# Designing a nanobody against the RNA-binding protein KhpA

One tyrosine stands out on the target's binding face. It is the only aromatic residue there, set among leucines, isoleucines and alanines, with acidic and basic side chains around the edge. The target is KhpA, an RNA-binding protein from an unclassified member of the Elusimicrobiota, and the sequence shown may be one domain of it. The binder is a nanobody, a single antibody domain that makes contact mainly through three loops, CDR1, CDR2 and CDR3.

Target sequence: MKELVEYIVKSLVDNSKEVNISIDDSEIGKVIKIKVDDSDKGRIIGKQGKIIKAIRQVVAAAATKKNEKYRVEVLE

Starting binder sequence: QVQLQESGGGLVQAGGSLRLSCVASGRTDGLNVMVWFRQAPGKERKFVAAIVGGRTFYAESVKGRFTISRDNAKNTVHLQMNSLKPEDTAVYYCHSLDSITDEAYWGKGTQVTVSS

The predicted pose of the binder on its target:
Amino acid sequence: MKELVEYIVKSLVDNSKEVNISIDDSEIGKVIKIKVDDSDKGRIIGKQGKIIKAIRQVVAAAATKKNEKYRVEVLE
Amino acid sequence: QVQLQESGGGLVQAGGSLRLSCVASGRTDGLNVMVWFRQAPGKERKFVAAIVGGRTFYAESVKGRFTISRDNAKNTVHLQMNSLKPEDTAVYYCHSLDSITDEAYWGKGTQVTVSS
């Protein structure tokens, strides 16, 4: 999961070396936290949120455990 | 704009093979992320495989049976599906993220039916 998201995000941004992906556990599932250079945040969100929505769809579809929810957050 | 067109679906017996193709047309310079999804009737879409740059990723249920590959000269992504099982029956969708326009694209899907 982490490597898939990392490669996707690095392919979308200008500053690939600033990309950091972490996965934290919570009571309701896992949270994928995406850190990118400030100048790349708009690229990860995409027009009308379409890129971040697509990333969430990939993550949700790639979840291997039934009933395990992944949330995706772009860090400030 | 980018258009994605899937082909290669059909009816096959269990244990058989199919090769899906996804041809990207239009302005394809930013298409570095290509993903195959599948969706069975009444089910959620499931991830099958991705190719991102030169790195490949697979769902556990298809590892060792499916191979994703990319032909950059033809702007085409392939999904070679071997040892097909009835549970592989679904509509297969090609999906791409465009790093130049920050847009996402979906193909219309191709039906794969695996009979027992």

Residue numbers simply count along each chain as shown. Every structure and every effect on binding described here is a computer prediction, and none has been tested by experiment.

The tyrosine is the target's Y7. In the starting model, three CDR2 residues of the binder gather on it: V52, R55 and F57. V52 also touches the target's I8, R55 pairs with the acidic E3, and F57 reaches E3 and L4. From CDR1, V33 meets I8 and N32 meets S11. Two framework residues, F37 and F47, cover the helical stretch around V58, A61 and A62. CDR3 spans the rest: L97 sits on L12 and I51, S99 lies by L12 and R43, D102 pairs with R43, and E103 pairs with K50.

Each design below changes the current lead, and an edit is kept only if its predicted binding is stronger.

## V52L

This edit gives the CDR2 valine one more carbon. The design is a much poorer predicted binder, so the starting sequence remains the current lead. V52 rests on the target's Y7 and I8, but with L52 the model finds no dependable placement, so there are no new contacts to compare. Leucine is as nonpolar as valine, so the extra size may be what this spot resists.

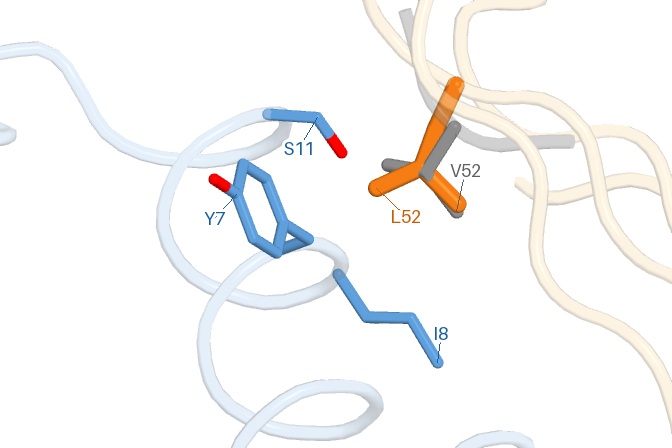
Close-up of V52L near the target's Y7, I8 and S11, with the old side chain in gray, the new one in orange and the target's residues in blue. Each close-up shows one of several predicted models, with close polar atoms joined by dashes; the description keeps to bonds found in a majority of the models.

## S99D

Here a small, neutral CDR3 serine becomes a negatively charged aspartate. The edit is expected to hurt binding badly, and the current lead is unchanged. S99 sits against the target's L12, while its backbone hydrogen-bonds to R43. Aspartate might seem a natural partner for that arginine, yet the predicted complex loses its definition and no contact can be trusted. One possible reason is that a charge is poorly suited to a place beside a leucine.

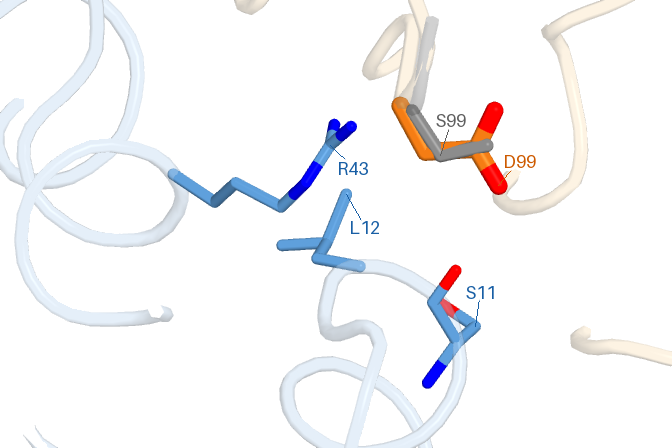
Close-up of S99D near the target's S11, L12 and R43.

## F57Y

This edit keeps the aromatic ring of CDR2's F57 and adds a hydroxyl group. Predicted binding is weaker, and the edit is dropped. F57 covers the target's E3, L4 and Y7. The model with Y57 is too uncertain to show which of those contacts survive. The added polar group may be unwelcome on a surface that F57 covers with a purely nonpolar ring.

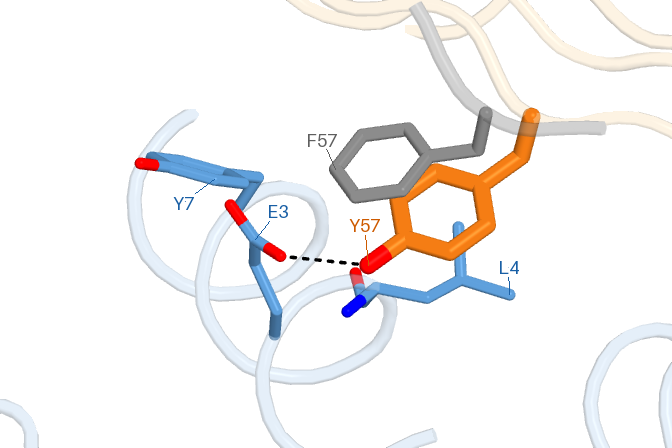
Close-up of F57Y near the target's E3, L4 and Y7.

## E103D

In CDR3, glutamate gives way to aspartate, which has the same negative charge on a shorter side chain. The design is a better predicted binder and becomes the current lead. Both E103 and D103 form a salt bridge with the target's K50, so the match of opposite charges is preserved. The listed contacts are the same before and after, and they do not explain the gain.

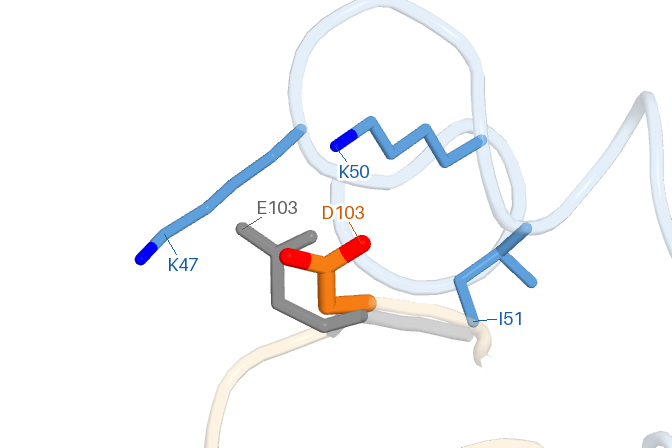
Close-up of E103D near the target's K47, K50 and I51.

## D102L

Next door in CDR3, this edit replaces a charged aspartate with a nonpolar leucine. It is computed to be favorable, and the current lead now carries D102L/E103D. D102 forms a salt bridge with the target's R43, and L102 cannot. What remains is contact with R43 and G46, along with a hydrogen bond between the backbones of residue 102 and K47. Leucine may gain more from nonpolar contact here, including with the carbon chain of R43, than aspartate gains from its charge.

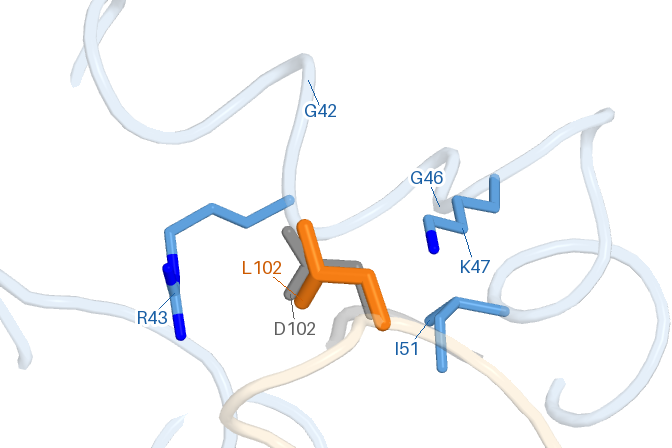
Close-up of D102L near the target's G42, R43, G46, K47 and I51.

## N32K

This CDR1 edit trades a neutral asparagine for a longer, positively charged lysine. Predicted binding is essentially unchanged, so the edit is not carried forward. In the current lead, N32 only grazes the target's S11, and K32 does the same. With so little contact on either side of the change, a small effect is reasonable.

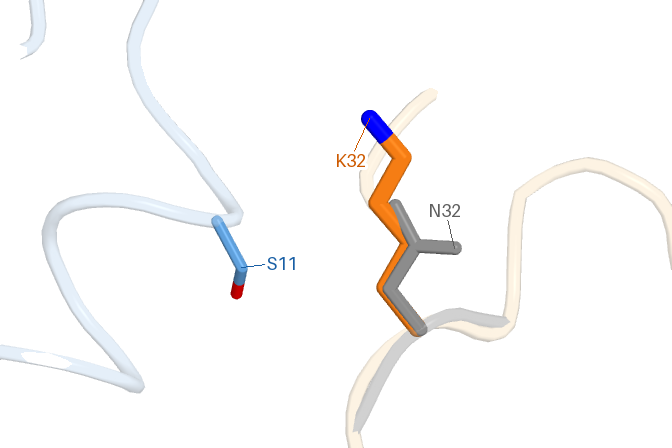
Close-up of N32K near the target's S11.

## T101E

At CDR3 position 101, a neutral threonine becomes a negatively charged glutamate. The edit is predicted to strengthen binding, and the current lead becomes T101E/D102L/E103D. Both T101 and E101 make only marginal contact with the target's K47, and no salt bridge appears. The new charge may still help by longer-range attraction, since K47, R43 and K50 are all positively charged.

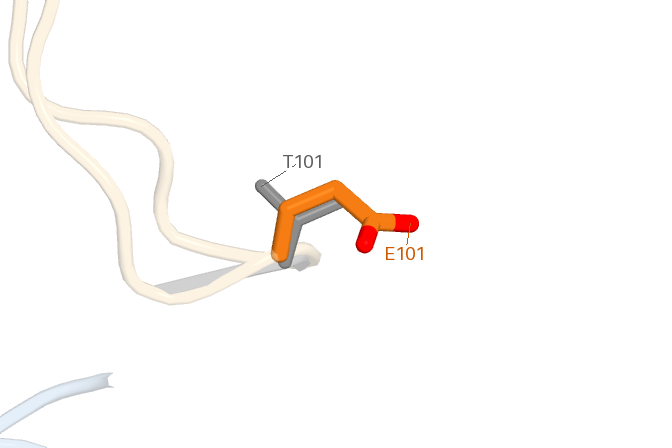
Close-up of T101E, with no target residue close enough to be drawn.

## L102I

This edit returns to position 102 and swaps leucine for isoleucine, which has the same atoms in a different branching pattern. The design is a poorer predicted binder, and L102 stays. I102 still touches the target's R43 and G46 and keeps the backbone hydrogen bond with K47. The backbone of E101 even gains a hydrogen bond to K47. Nothing in these contacts accounts for the loss, although side-chain shape is the main thing that changed.

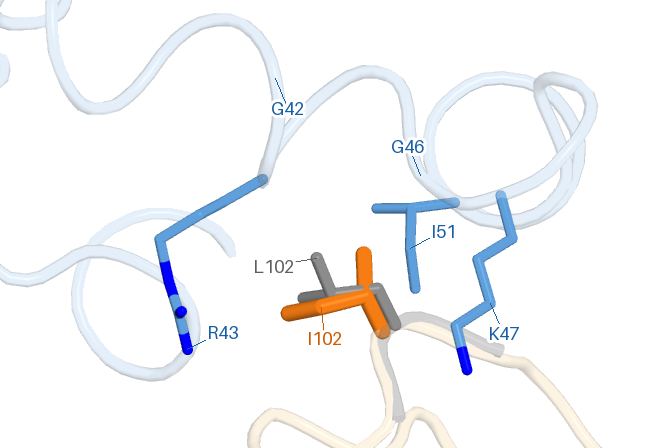
Close-up of L102I near the target's G42, R43, G46, K47 and I51.

## F57E

Here the CDR2 phenylalanine becomes a negatively charged glutamate. The edit is expected to hurt, and it goes no further. F57 touches the target's E3, L4 and Y7, while E57 keeps only L4 and Y7. Nearby, the binder's R55 loses its salt bridge with E3. A second negative charge close to E3 is a likely source of trouble, as like charges repel.

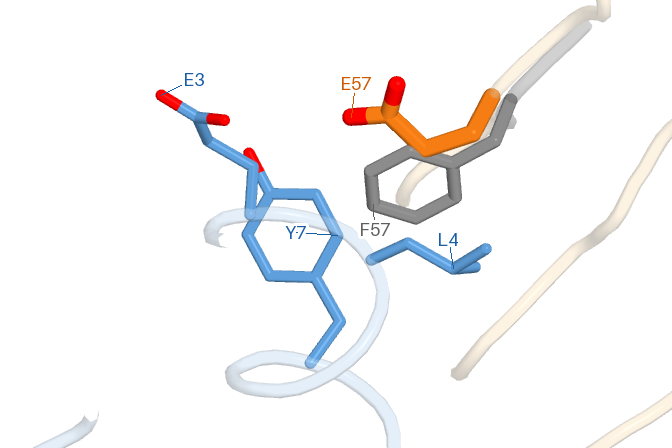
Close-up of F57E near the target's E3, L4 and Y7.

## V52F

This edit puts a large aromatic ring in place of the small CDR2 valine. It is computed to be strongly unfavorable, and V52 is retained. On contacts alone the result is surprising: F52 still meets the target's Y7 and I8 and adds L4, and the side chain of N32 gains a hydrogen bond to the backbone of S11. As with leucine at this position, the added bulk may cost more than the extra contact returns.

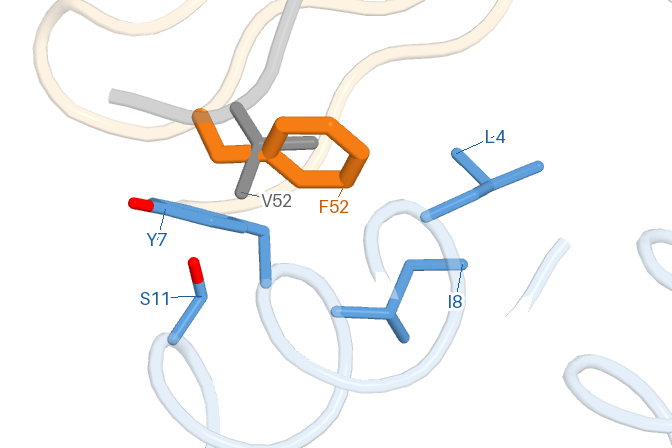
Close-up of V52F near the target's L4, Y7, I8 and S11.

## I100V

At CDR3 position 100, isoleucine loses one carbon to become valine. Predicted binding stays about the same, and the current lead is kept. Neither I100 nor V100 has a steady contact with the target. A slight trim to a nonpolar side chain that does not take part in the interface would be expected to matter little.

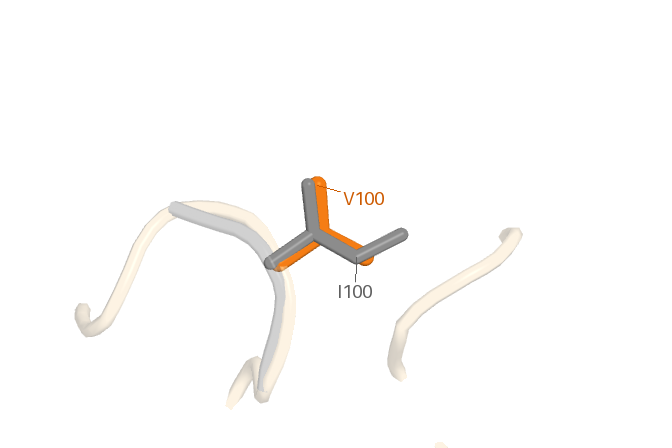
Close-up of I100V, with no target residue close enough to be drawn.

## L97Y

This CDR3 edit replaces leucine with the larger, aromatic and partly polar tyrosine. Predicted binding is weaker, so L97 remains. L97 touches the target's L12, I51 and A54. Y97 holds all three, adds I8 and I55, and hydrogen-bonds through its side chain to the backbone of A54, while the binder's W106 newly meets Q57. More contacts do not bring a better prediction here. Tyrosine's bulk or its polar group may be a poor match for these mostly nonpolar surroundings.

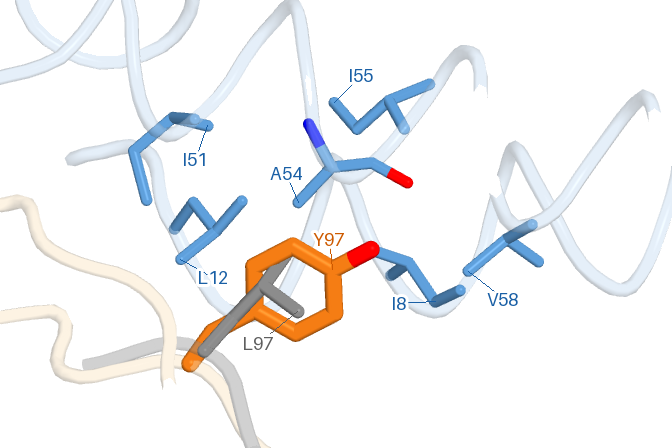
Close-up of L97Y near the target's I8, L12, I51, A54, I55 and V58.

## L102W

Tryptophan, the largest side chain, now replaces leucine at position 102. The design is a poorer predicted binder and does not displace the current lead. W102 keeps L102's contacts with the target's R43 and G46, adds G42, and retains the backbone hydrogen bond with K47. The contacts therefore give no reason for the loss, though they do show that wider coverage is not enough by itself.

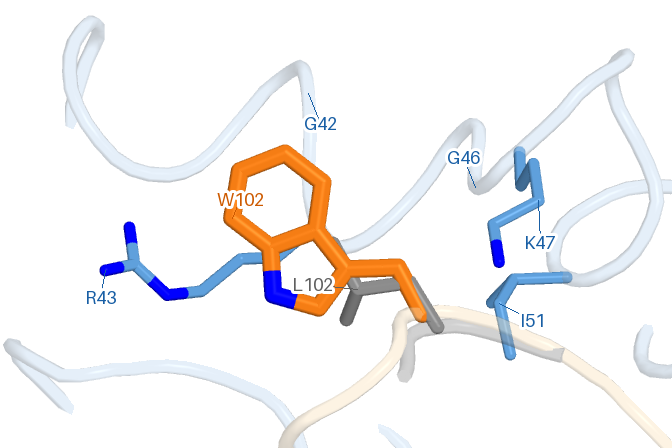
Close-up of L102W near the target's G42, R43, G46, K47 and I51.

## R55L

This edit turns the positively charged CDR2 arginine into a nonpolar leucine. It is predicted to weaken binding, and R55 is kept. R55 forms a salt bridge with the target's E3, hydrogen-bonds to Y7 and also lies against Y7. L55 preserves only the contact with Y7. The loss fits the chemistry, because leucine can offer neither a charge for E3 nor a hydrogen bond for Y7.

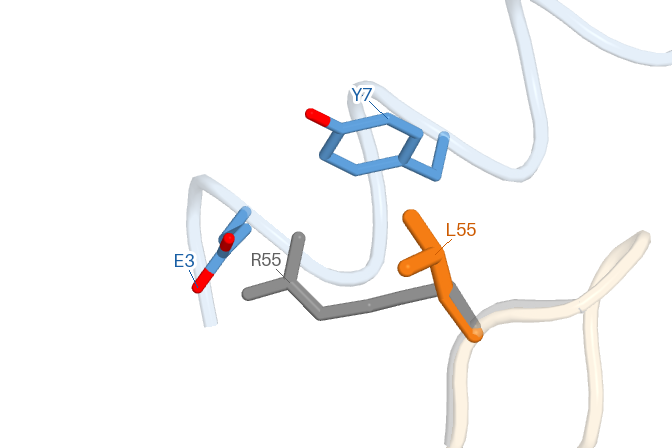
Close-up of R55L near the target's E3 and Y7.

## L102S

Position 102 now receives serine, which is small and polar. The edit is computed to be unfavorable, and leucine holds its place. S102 keeps the backbone hydrogen bond with the target's K47, but its side chain no longer covers R43 or G46. That lost nonpolar contact probably explains the weaker prediction, at least in part.

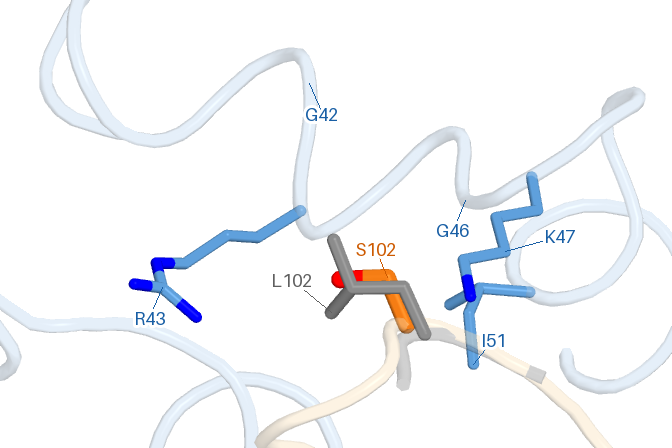
Close-up of L102S near the target's G42, R43, G46, K47 and I51.

## L97A

This edit cuts the CDR3 leucine back to alanine. The design is a far poorer predicted binder, and L97 is retained again. L97 rests firmly on the target's L12, I51 and A54, whereas A97 just brushes L12 and I51. The side chain of N32 gains a hydrogen bond to the backbone of S11, which evidently does not compensate. Alanine is probably too small to fill the space between the two chains.

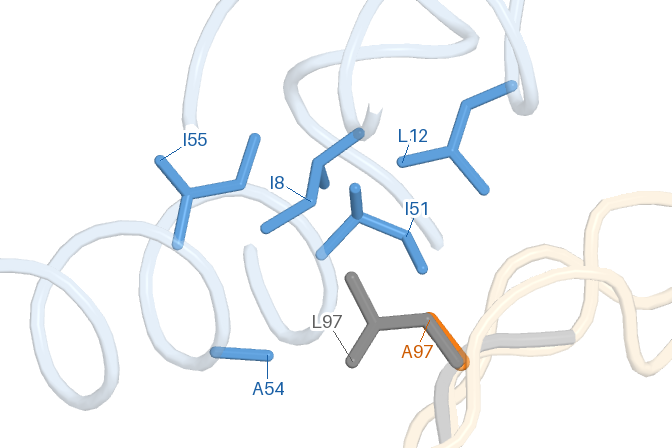
Close-up of L97A near the target's I8, L12, I51, A54 and I55.

## L102Y

This edit gives position 102 an aromatic ring with a hydroxyl group. Predicted binding is weaker, and the current lead stands. Y102 still touches the target's R43, gains a hydrogen bond to it and keeps the backbone hydrogen bond with K47. However, contact with G46 disappears, as does the hydrogen bond from the backbone of S99 to R43. Those losses may outweigh the one new bond.

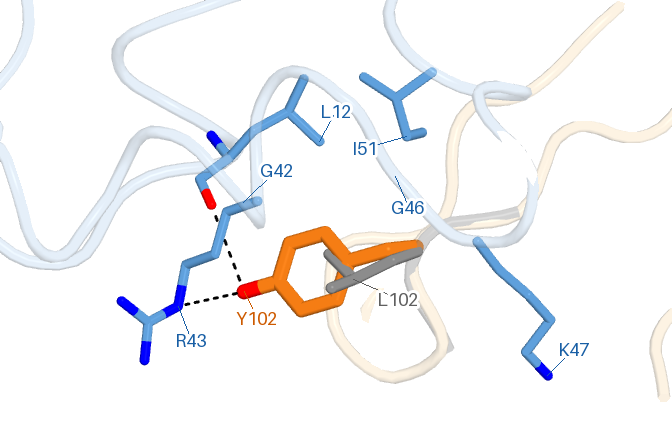
Close-up of L102Y near the target's L12, G42, R43, G46, K47 and I51.

## The best design

The overall best is T101E/D102L/E103D, computed to be a far stronger binder than the starting design. All three edits lie side by side in CDR3, and each was predicted to help when it was added.

Final binder sequence: QVQLQESGGGLVQAGGSLRLSCVASGRTDGLNVMVWFRQAPGKERKFVAAIVGGRTFYAESVKGRFTISRDNAKNTVHLQMNSLKPEDTAVYYCHSLDSIELDAYWGKGTQVTVSS

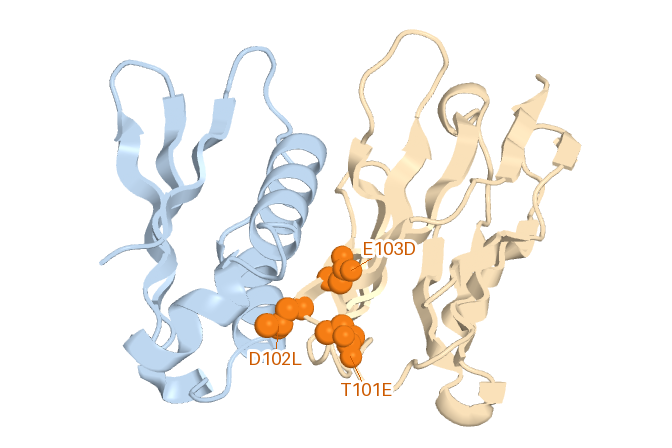
The whole final complex, with the target in pale blue, the binder in pale orange and the side chains that differ from the start as orange spheres.

## What this target wants from a binder

The predictions favor a nonpolar center with charges matched around it. At position 97, facing the target's L12, I51 and A54, they favor leucine: alanine gives up too much contact, and tyrosine does worse despite making more. At position 52, over Y7 and I8, they favor compact valine over leucine or phenylalanine. At position 57, beside E3, L4 and Y7, plain phenylalanine does better than tyrosine or glutamate.

Charge is favored where it has a partner. R55 answers E3 and also bonds to Y7, and leucine is a poor substitute. D103 pairs with K50 and is preferred to the longer glutamate, for reasons the contacts do not show. E101 is favored near K47, perhaps through longer-range attraction. Opposite charge is no guarantee, though: at position 102, by R43, leucine is preferred to aspartate. It is also preferred to isoleucine, serine, tyrosine and tryptophan, and contacts explain only part of that ranking. At position 99, serine is favored over aspartate.

Positions 32 and 100 tolerate the single changes tried there and seem to offer little leverage. V33, F37 and F47 also line the modelled interface, but no edit tests them, so their importance is only suggested by their contacts.

The things to avoid are extra bulk at position 52, a negative charge near E3, a polar group in place of F57's plain ring, and the assumption that more contacts mean a better predicted binder.